# A nanobody against the mug51 kinase

The target was the serine/threonine-protein kinase mug51 of Schizosaccharomyces pombe: MPALLKINKKKNGQTKIDRLFSKRRKTSLAIEKNHSKASMCTGQSPLNIISYNVPPLIVLRNKTIRNSIEVLVEEMFRDIQMRQQTNVLVAQCPRMIVETQLIGLFQSNYTSVAEELEQSIRTGDIRRLYLNRSDKFCGESCLILRPEFDKLFTYYLCKFKDQEHIYTLIFKLHKLLIENPLPSYTSEELKFNWEERRLLISMGFLILAGTDSYGISLPNLGIFTHILRNSRNDLSNYLKKRPYREVIESSLYNRNVSVACKKKNEAFFGWKFRLCDAIGAGLVDSFMTTCGRAFRLTKKGLEMKF

The starting nanobody was: EVQLVESGGGLVQPGGSLTLSCAASGFTFSYYGLAWYRQAPGKKRELVAGITYGGDTVYMDSVKGRFTISRDNAKNSVYLQMNSLRAEDTAVYYCATDYGYSSSWYEGYFDLWGQGTLVTVSS

This is the structural model for those sequences.
């Protein structure tokens, strides 16, 4: 049963997006019978969805950014585990979030969140990590809490306990990062010679992110990069096939259950977390309809290469 | 038992071609990064080519344009197509994989190695 949804108003946030990206002003939406709930036009959500969803913004505003990230990480990984069951990639994935999820969640409120975030990085409570795709900087960053960061360093110290040169290098790096936490480092701030920096880059602990600017990374971030790439590619490919490249949010939740898209065994974030990332990365626009929130693929999302 | 087995090495003239194969048994390739390393006599082991579980590839500079790494997850195999071979390509070639899903090609992360296959490029 096709249904045309007409959006009769233009929101302030979509005007800002129009200046950054070309997009259609309004479109008709088709509601698919197989993937939509008839009652979703009433605007109600089941309680079970709330237990697996991104916490409401109101709840997060009453927390520090550090504690908000803790809740988001816990909810996202609980949701991914429940949806992906026993998936090897999920079991080995470092517990962190991508920074675009915060951008998409907080949207116009992100400026004040970003200031608090930078302060927490300078205290060492939160670490910004740069994602790598093979040996190339991919431009995305993630946020990890201090306990998980330290746990991963402890793992690598244990792994190389019998290789004194490597052990000492990782130990010195960890100590430097703890004692002088910065978002990125110059060669002078790192206090390693070129040979040591080359080795740390080859090992995946450093990324040259610009002119004399080193970002911090970890060797096992490839799993998270893979999950993120799958999440974005799946959304883009699905929306490309939709009329006007649009979808009602509630119909996406039904698609996860049917698991008809690509590889059932691929790890995916839950839909609310995927949509936060997609908004924050500029891959989709969000807007309201009579049947709830909807999303439209942007030009950037159409041409995505994550 | 979990193992990697290389094959396809041999003697070849300069400018010739070889295809190296690496077959896995006892585990599923599709979740891991795979790499070819080589070691010439008296030299350190060095990365030749790598391929992620997502299909992204890396090559050492001296082999770019001549060598191609590929994987066939259905056959649990990885291949190294070597073209325009030179005397300096003479080495024992090793297949390796990393159970830890490393985003790095540092050889210290690779826990499973094959026995190696000798490639000799000689006129």
């Amino acid at each position: 049963m096709p249904a045309l949804l007409k959006i009769n108003k233009k929101k302030n946030g979509q005007t800002k997006i129009d200046r950054l990206f070309s997009k259609r002003r309004k479109t008709s939406l088709a509601i698919e019978k197989n993937h939509s709930k008839a009652s979703m036009c009433t605007g109600q959500s089941p309680l079970n969805i709330i237990s697996y969803n991104v916490p409401p913004l109101i709840v997060l505003r009453n927390k520090t950014i550090r504690n908000s990230i803790e809740v988001l990480v816990e909810e996202m990984f609980r949701d991914i585990q429940m949806r992906q069951q026993t998936n090897v990639l999920v079991a080995q994935c470092p517990r962190m979030i991508v920074e675009t999820q915060l951008i998409g969640l907080f949207q116009s409120n992100y400026t004040s969140v970003a200031e608090e975030l930078e302060q927490s990085i300078r205290t060492g409570d939160i670490r910004r990590l740069y994602l790598n795709r093979s040996d190339k900087f991919c431009g995305e960053s993630c946020l990890i809490l201090r306990p998980e960061f330290d746990k991963l360093f402890t793992y690598y110290l244990c792994k190389f306990k019998d290789q004194e040169h490597i052990y000492t290098l990782i130990f010195k790096l960890h100590k430097l990062l703890i004692e002088n936490p910065l978002p990125s480092y110059t060669s002078e701030e790192l206090k390693f010679n070129w040979e040591e920096r080359r080795l740390l880059i080859s090992m995946g602990f450093l990324i040259l992110a610009g002119t004399d600017s080193y970002g911090i990374s970890l060797p096992n971030l490839g799993i998270f990069t893979h999950i993120l790439r799958n999440s974005r590619n799946d959304l883009s490919n699905y929306l490309k096939k939709r009329p006007y490249r649009e979808v009602i949010e509630s119909s996406l939740y039904n698609r996860n259950v049917s698991v008809a898209c690509k590889k059932k065994n691929e790890a995916f974030f839950g839909w609310k977390f995927r949509l936060c990332d997609a908004i924050g990365a500029g891959l989709v626009d969000s807007f309201m309809t009579t049947c709830g929130r909807a999303f439209r693929l942007t030009k950037k999302g159409l041409e995505m290469k994550f | 038992e979990v193992q990697l087995v290389e094959s396809g090495g041999g003697l070849v003239q300069p400018g010739g071609s070889l295809t190296l194969s690496c077959a896995a048994s006892g585990f599923t390739f599709s979740y891991y990064g795979l790499a070819w390393y080589r070691q010439a006599p008296g030299k350190k082991r060095e990365l030749v080519a790598g391929i992620t579980y997502g299909g992204d590839t890396v090559y050492m500079d001296s082999v770019k344009g001549r060598f191609t790494i590929s994987r066939d997850n259905a056959k649990n195999s990885v291949y190294l197509q070597m073209n325009s071979l030179r005397a300096e390509d003479t080495a024992v070639y090793y297949c390796a994989t990393d159970y830890g899903y490393s985003s790095s090609w540092y050889e210290g992360y690779f826990d499973l190695w094959g026995q190696g296959t000798l490639v000799t490029v000689s006129s």

Numbering runs sequentially along each chain, without an antibody scheme. The site was largely helical. Binder Y106 and Y109, in CDR3, covered a hydrophobic patch formed by target Y156, F160, L199, M203 and P219. Binder Y31, Y53 and Y101 lay against target L89, I223 and H226. Binder D56 paired with target R133 and R229, and binder D111 with target K159.

All structures here were predicted, and each outcome came from comparing modelled interfaces, with nothing measured. Each variant was built on the best design so far, called the template, and judged against it.

## The base of CDR3 and the neighboring loops

The first variant changed Y to Q at position 99 in CDR3, where the tyrosine only grazed target Q92. The change was computed to be favorable and entered the template. The glutamine touched Q92 just as lightly, but the binder shifted on the target, so removing the ring may have let the loop settle differently.

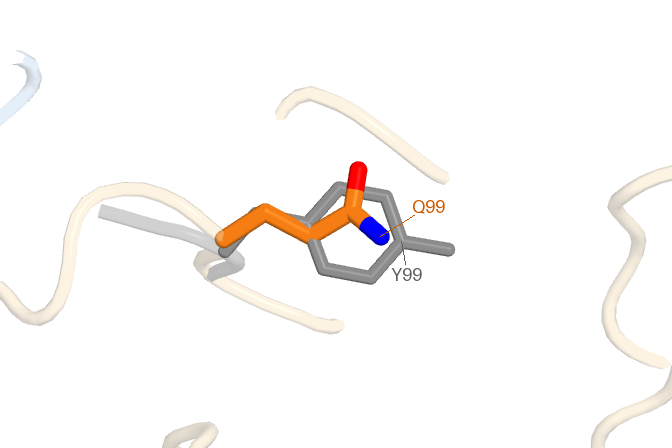
Y to Q at position 99, with the old side chain gray and the new one orange; target residues, blue in close-ups, are too distant to appear here. In every panel, a dashed line is a polar contact in that particular model; the text follows the consensus of the predictions, so the two can differ.

The next variant combined G to D at position 33 in CDR1, G to S at position 55 in CDR2 and Q to L at position 99. Neither glycine had a steady target contact, and the glutamine brushed target Q92. This set was computed to be strongly unfavorable. The binder could no longer be placed with confidence, leaving no contacts to say which change was responsible.

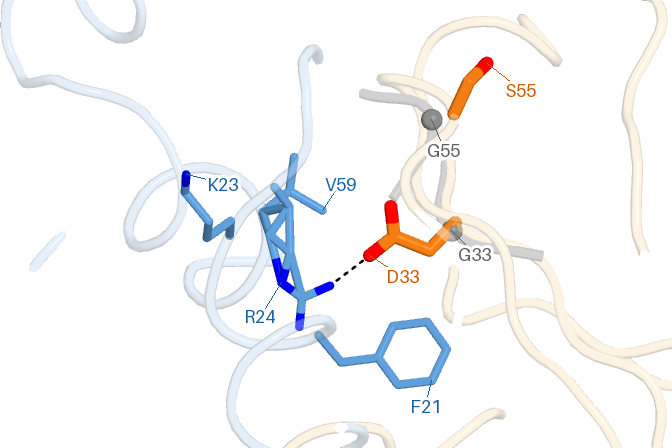
G to D at position 33 and G to S at position 55, with the old binder overlaid on the new pose near target F21, K23, R24 and V59.

S to E at position 30, another CDR1 residue without a steady contact, was then tried with G to D at position 33 and Q to L at position 99. Again the computed result was highly unfavorable, and no reliable pose emerged. The serine at 55 was therefore not needed for such a loss.

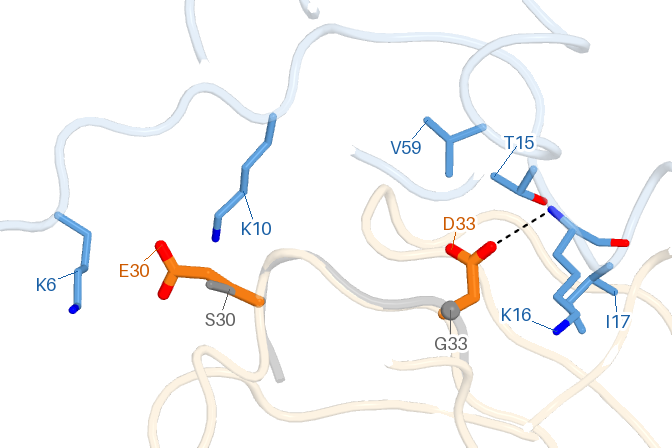
G to D at position 33 and S to E at position 30, overlaid near target K6, K10, K16 and I17.

Another variant joined V to Y at position 58, a CDR2 residue with no lasting target contact, to the same changes at 33 and 99. It too was computed to be very unfavorable, with an uncertain placement. Suspicion fell on the shared pair.

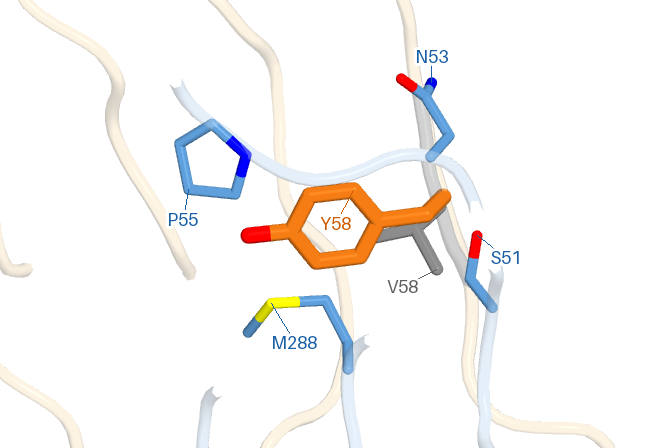
V to Y at position 58, overlaid near target S51, N53, P55 and M288.

That pair next came with Y to F at position 109. This tyrosine rested against target Y156, K159, F160, M203 and P219, and hydrogen-bonded to the M203 backbone. The combination was computed to be strongly unfavorable and gave no trustworthy pose. Phenylalanine lacks the hydrogen-bonding hydroxyl, but its cost could not be separated from that of the pair.

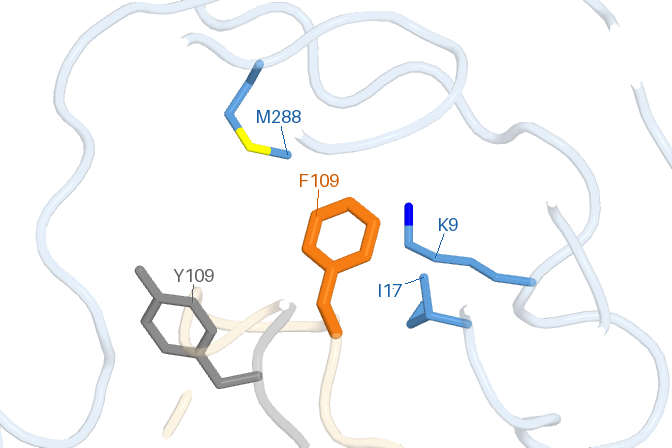
Y to F at position 109, overlaid near target K9, I17 and M288.

G to A at position 33 was then combined with Q to L at position 99, again replacing the noncontacting glycine and the glutamine beside target Q92. Computed to be favorable, this variant became the template. Neither new residue touched the target steadily. Elsewhere, binder D56 recovered its salt bridge to target R133, while binder S102 lost its hydrogen bond to the target P219 backbone. Since leucine was acceptable at 99, aspartate at 33 was the likely earlier problem, perhaps because it put a charge where the binder's loops pack together.

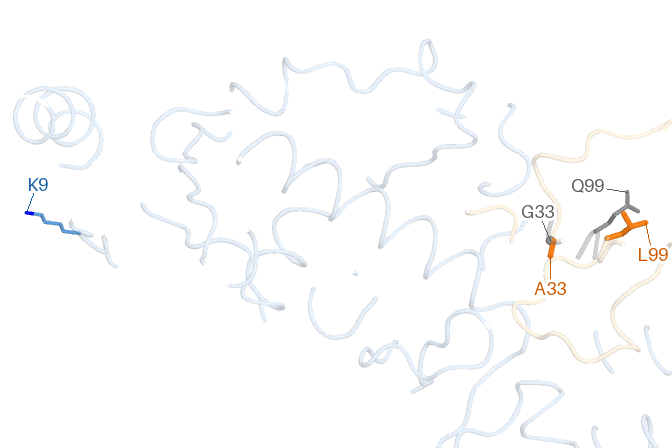
Q to L at position 99 and G to A at position 33, with target K9.

## The aromatic face and its rim

A to D at position 33 came with Y to W at position 109. The alanine had no steady partner, whereas the tyrosine still filled the patch around target F160 and M203. The computed effect was severely unfavorable, and the pose was unresolved. Tryptophan may have been too large, but the aspartate alone could have accounted for this.

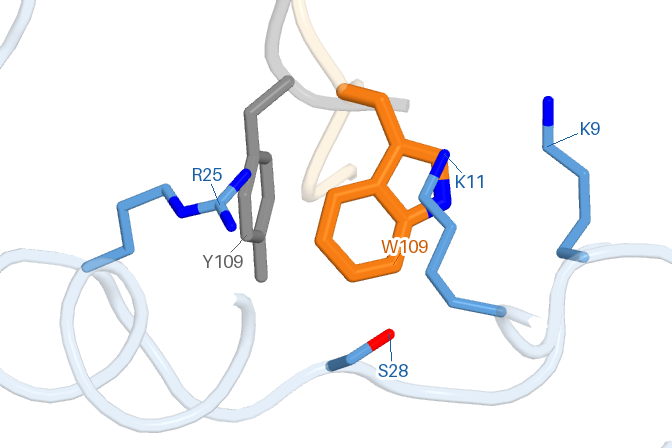
Y to W at position 109, overlaid near target K9, K11, R25 and S28.

The following variant made T to D at position 52, Y to S at position 53, Y to L at position 101 and S to Y at position 103. In CDR2, T52 grazed target S134, and Y53 lay on target L89, I223 and H226 while hydrogen-bonding to the backbone of G222 and I223. In CDR3, Y101 covered target V88, L89, Q92 and I223, and S103 hydrogen-bonded to target N132 and the P219 backbone. Together the changes were computed to be strongly unfavorable, with no dependable placement. Stripping out two well-packed rings was a plausible cause, although no change was isolated.

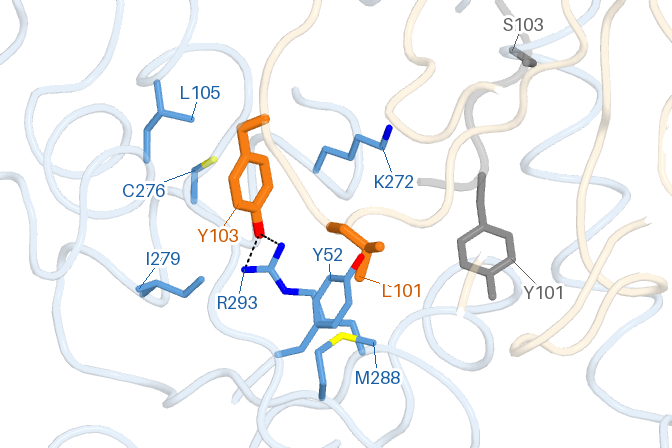
S to Y at position 103 and Y to L at position 101, overlaid near target Y52, L105, I279 and M288.

A broader variant carried S to R at position 30, A to M at position 33, T to N at position 52, Y to F at position 101 and S to T at position 104. Binder S30 and T52 had skimmed target N265 and S134, respectively, and A33 had no steady contact. Binder Y101 sat on the patch around target L89, and S104 in CDR3 hydrogen-bonded to the target S202 backbone. The set was computed to be favorable, and all of it was carried forward.

F101 kept target V88, L89 and Q92 but no longer packed against I223. R30 brushed target E266, T104 traded its hydrogen bond for light contacts around target S202, and M33 and N52 had no steady partners. Binder S103 gained packing against target G222 but lost its bond to N132. Also lost were the bridge from binder D56 to target R133 and the packing of binder S102 against target P219. These contacts did not explain the gain, though methionine may have supported the loops internally.

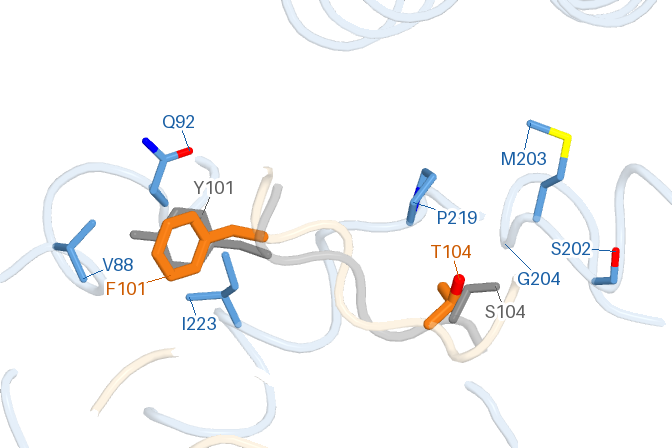
Y to F at position 101 and S to T at position 104, with target V88, Q92, S202, M203, P219 and I223.

Next came T to E at position 28 in CDR1 and N to H at position 52, neither previously in steady contact. The pair was computed to be probably unfavorable. E28 found no partner, H52 just reached target S134, and binder D111 lost its salt bridge to target K159. That indirect loss may have mattered.

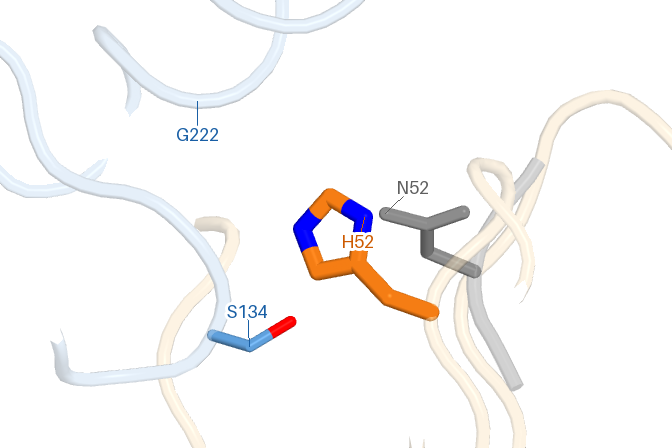
N to H at position 52, with target S134 and G222.

N to T at position 52 was paired with S to T at position 102 in CDR3. The asparagine had no regular partner, and the serine lightly touched target Y156, P219 and N220. The outcome was computed to be unfavorable. T52 made no steady contact, T102 pressed against target P219, and binder Y53 replaced S103 against target G222. The added methyl at 102 may have nudged the loop, but either change could have been responsible.

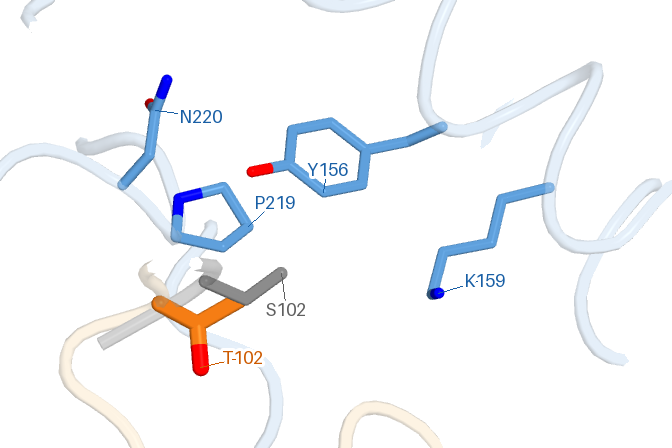
S to T at position 102, with target Y156, K159, P219 and N220.

F to W at position 101 and D to Q at position 111 altered the ring on target V88, L89 and Q92 and the acid paired with target K159. This variant was computed to be unfavorable. W101 gave up V88, reached target I223 and H226, and hydrogen-bonded to Q92 and the G222 backbone. Binder Y53 lost its hold on I223 and displaced S103 at G222, while binder G54 and D56 gained contacts with target R229 and R133, respectively. Q111 only brushed target M1 and K159. The lost salt bridge and competition between the rings probably outweighed the added contacts.

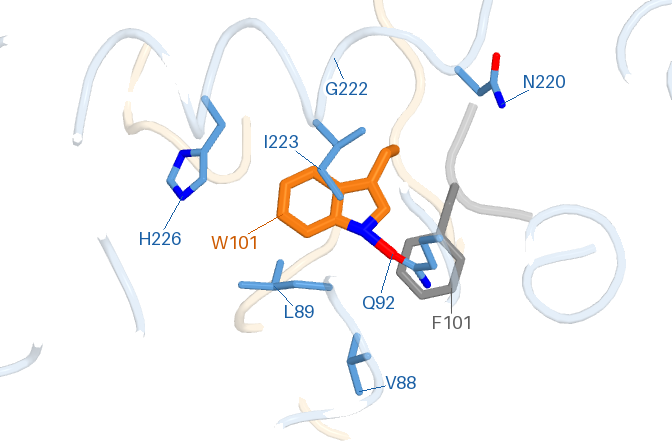
F to W at position 101, with target V88, L89, Q92, G222, I223 and H226.

## CDR1 and CDR2 behind the contact surface

L to M at position 34 and A to S at position 35, both in CDR1, accompanied N to T at position 52. None of the old residues steadily touched the target. The computed outcome was strongly unfavorable. Their replacements made no steady contacts either, so the interface offered no explanation. Positions 34 and 35 usually pack within a nanobody's fold, and the support for the loops may have changed.

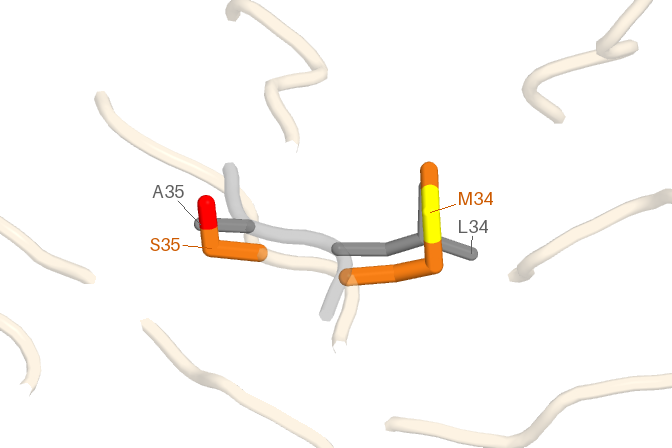
L to M at position 34 and A to S at position 35, with no target residue near enough to draw.

M to F at position 33 was combined with T to E at position 28 and N to H at position 52, all at residues lacking steady target contacts. This was computed to be highly unfavorable, and the binder had no convincing pose. The changes at 28 and 52 had been only probably unfavorable by themselves, which implicated phenylalanine. Its rigid ring may not have fitted where flexible methionine did.

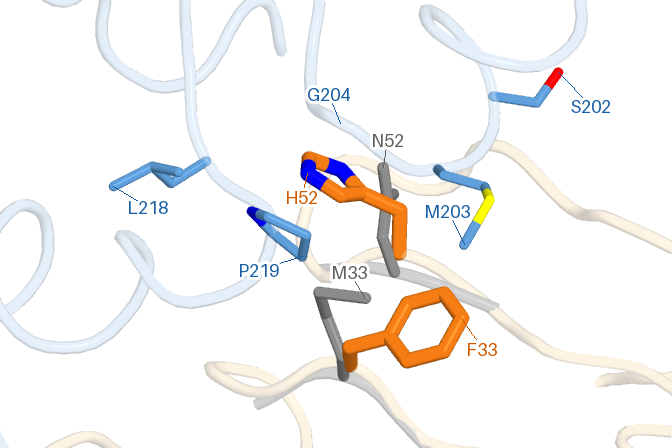
N to H at position 52 and M to F at position 33, overlaid near target S202, M203, G204, L218 and P219.

## The whole interface

The best design carried R30, M33, N52, L99, F101 and T104: EVQLVESGGGLVQPGGSLTLSCAASGFTFRYYMLAWYRQAPGKKRELVAGINYGGDTVYMDSVKGRFTISRDNAKNSVYLQMNSLRAEDTAVYYCATDLGFSSTWYEGYFDLWGQGTLVTVSS

It was computed to be far more favorable than the start, with moderate confidence in its interface.

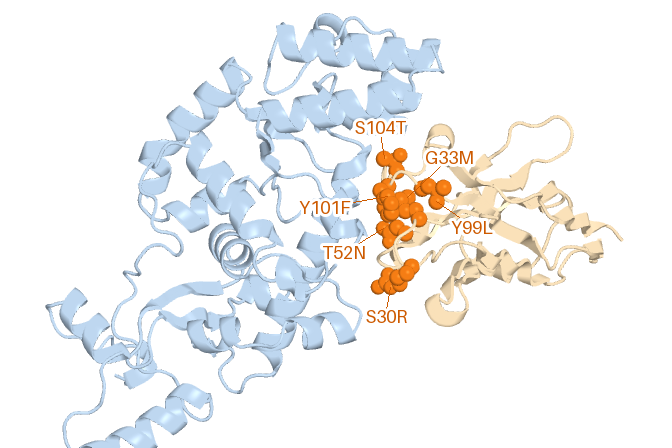
The final complex, with the target pale blue, the binder pale orange and side chains that differ from the start as orange spheres.

The predictions favored aromatic side chains on both hydrophobic patches. Binder Y31, Y53 and F101 covered the surface formed by target V88, L89, Q92, I223 and H226, while binder Y106 and Y109 covered the region around target M203. Y53 and Y109 also hydrogen-bonded to the target backbone. Acids at binder 56 and 111 met target R229 and K159, and small polar residues at binder 102 to 104 lay close to target P219 and G222.

Behind these contacts, the favored designs had glutamine or leucine at 99 and accepted alanine or methionine at 33. The predictions argued most clearly against aspartate or phenylalanine at 33. Less certainly, because the changes came in groups, they argued against removing the rings at 53 and 101, enlarging 101 or 102, neutralizing 111, or disturbing 34 and 35.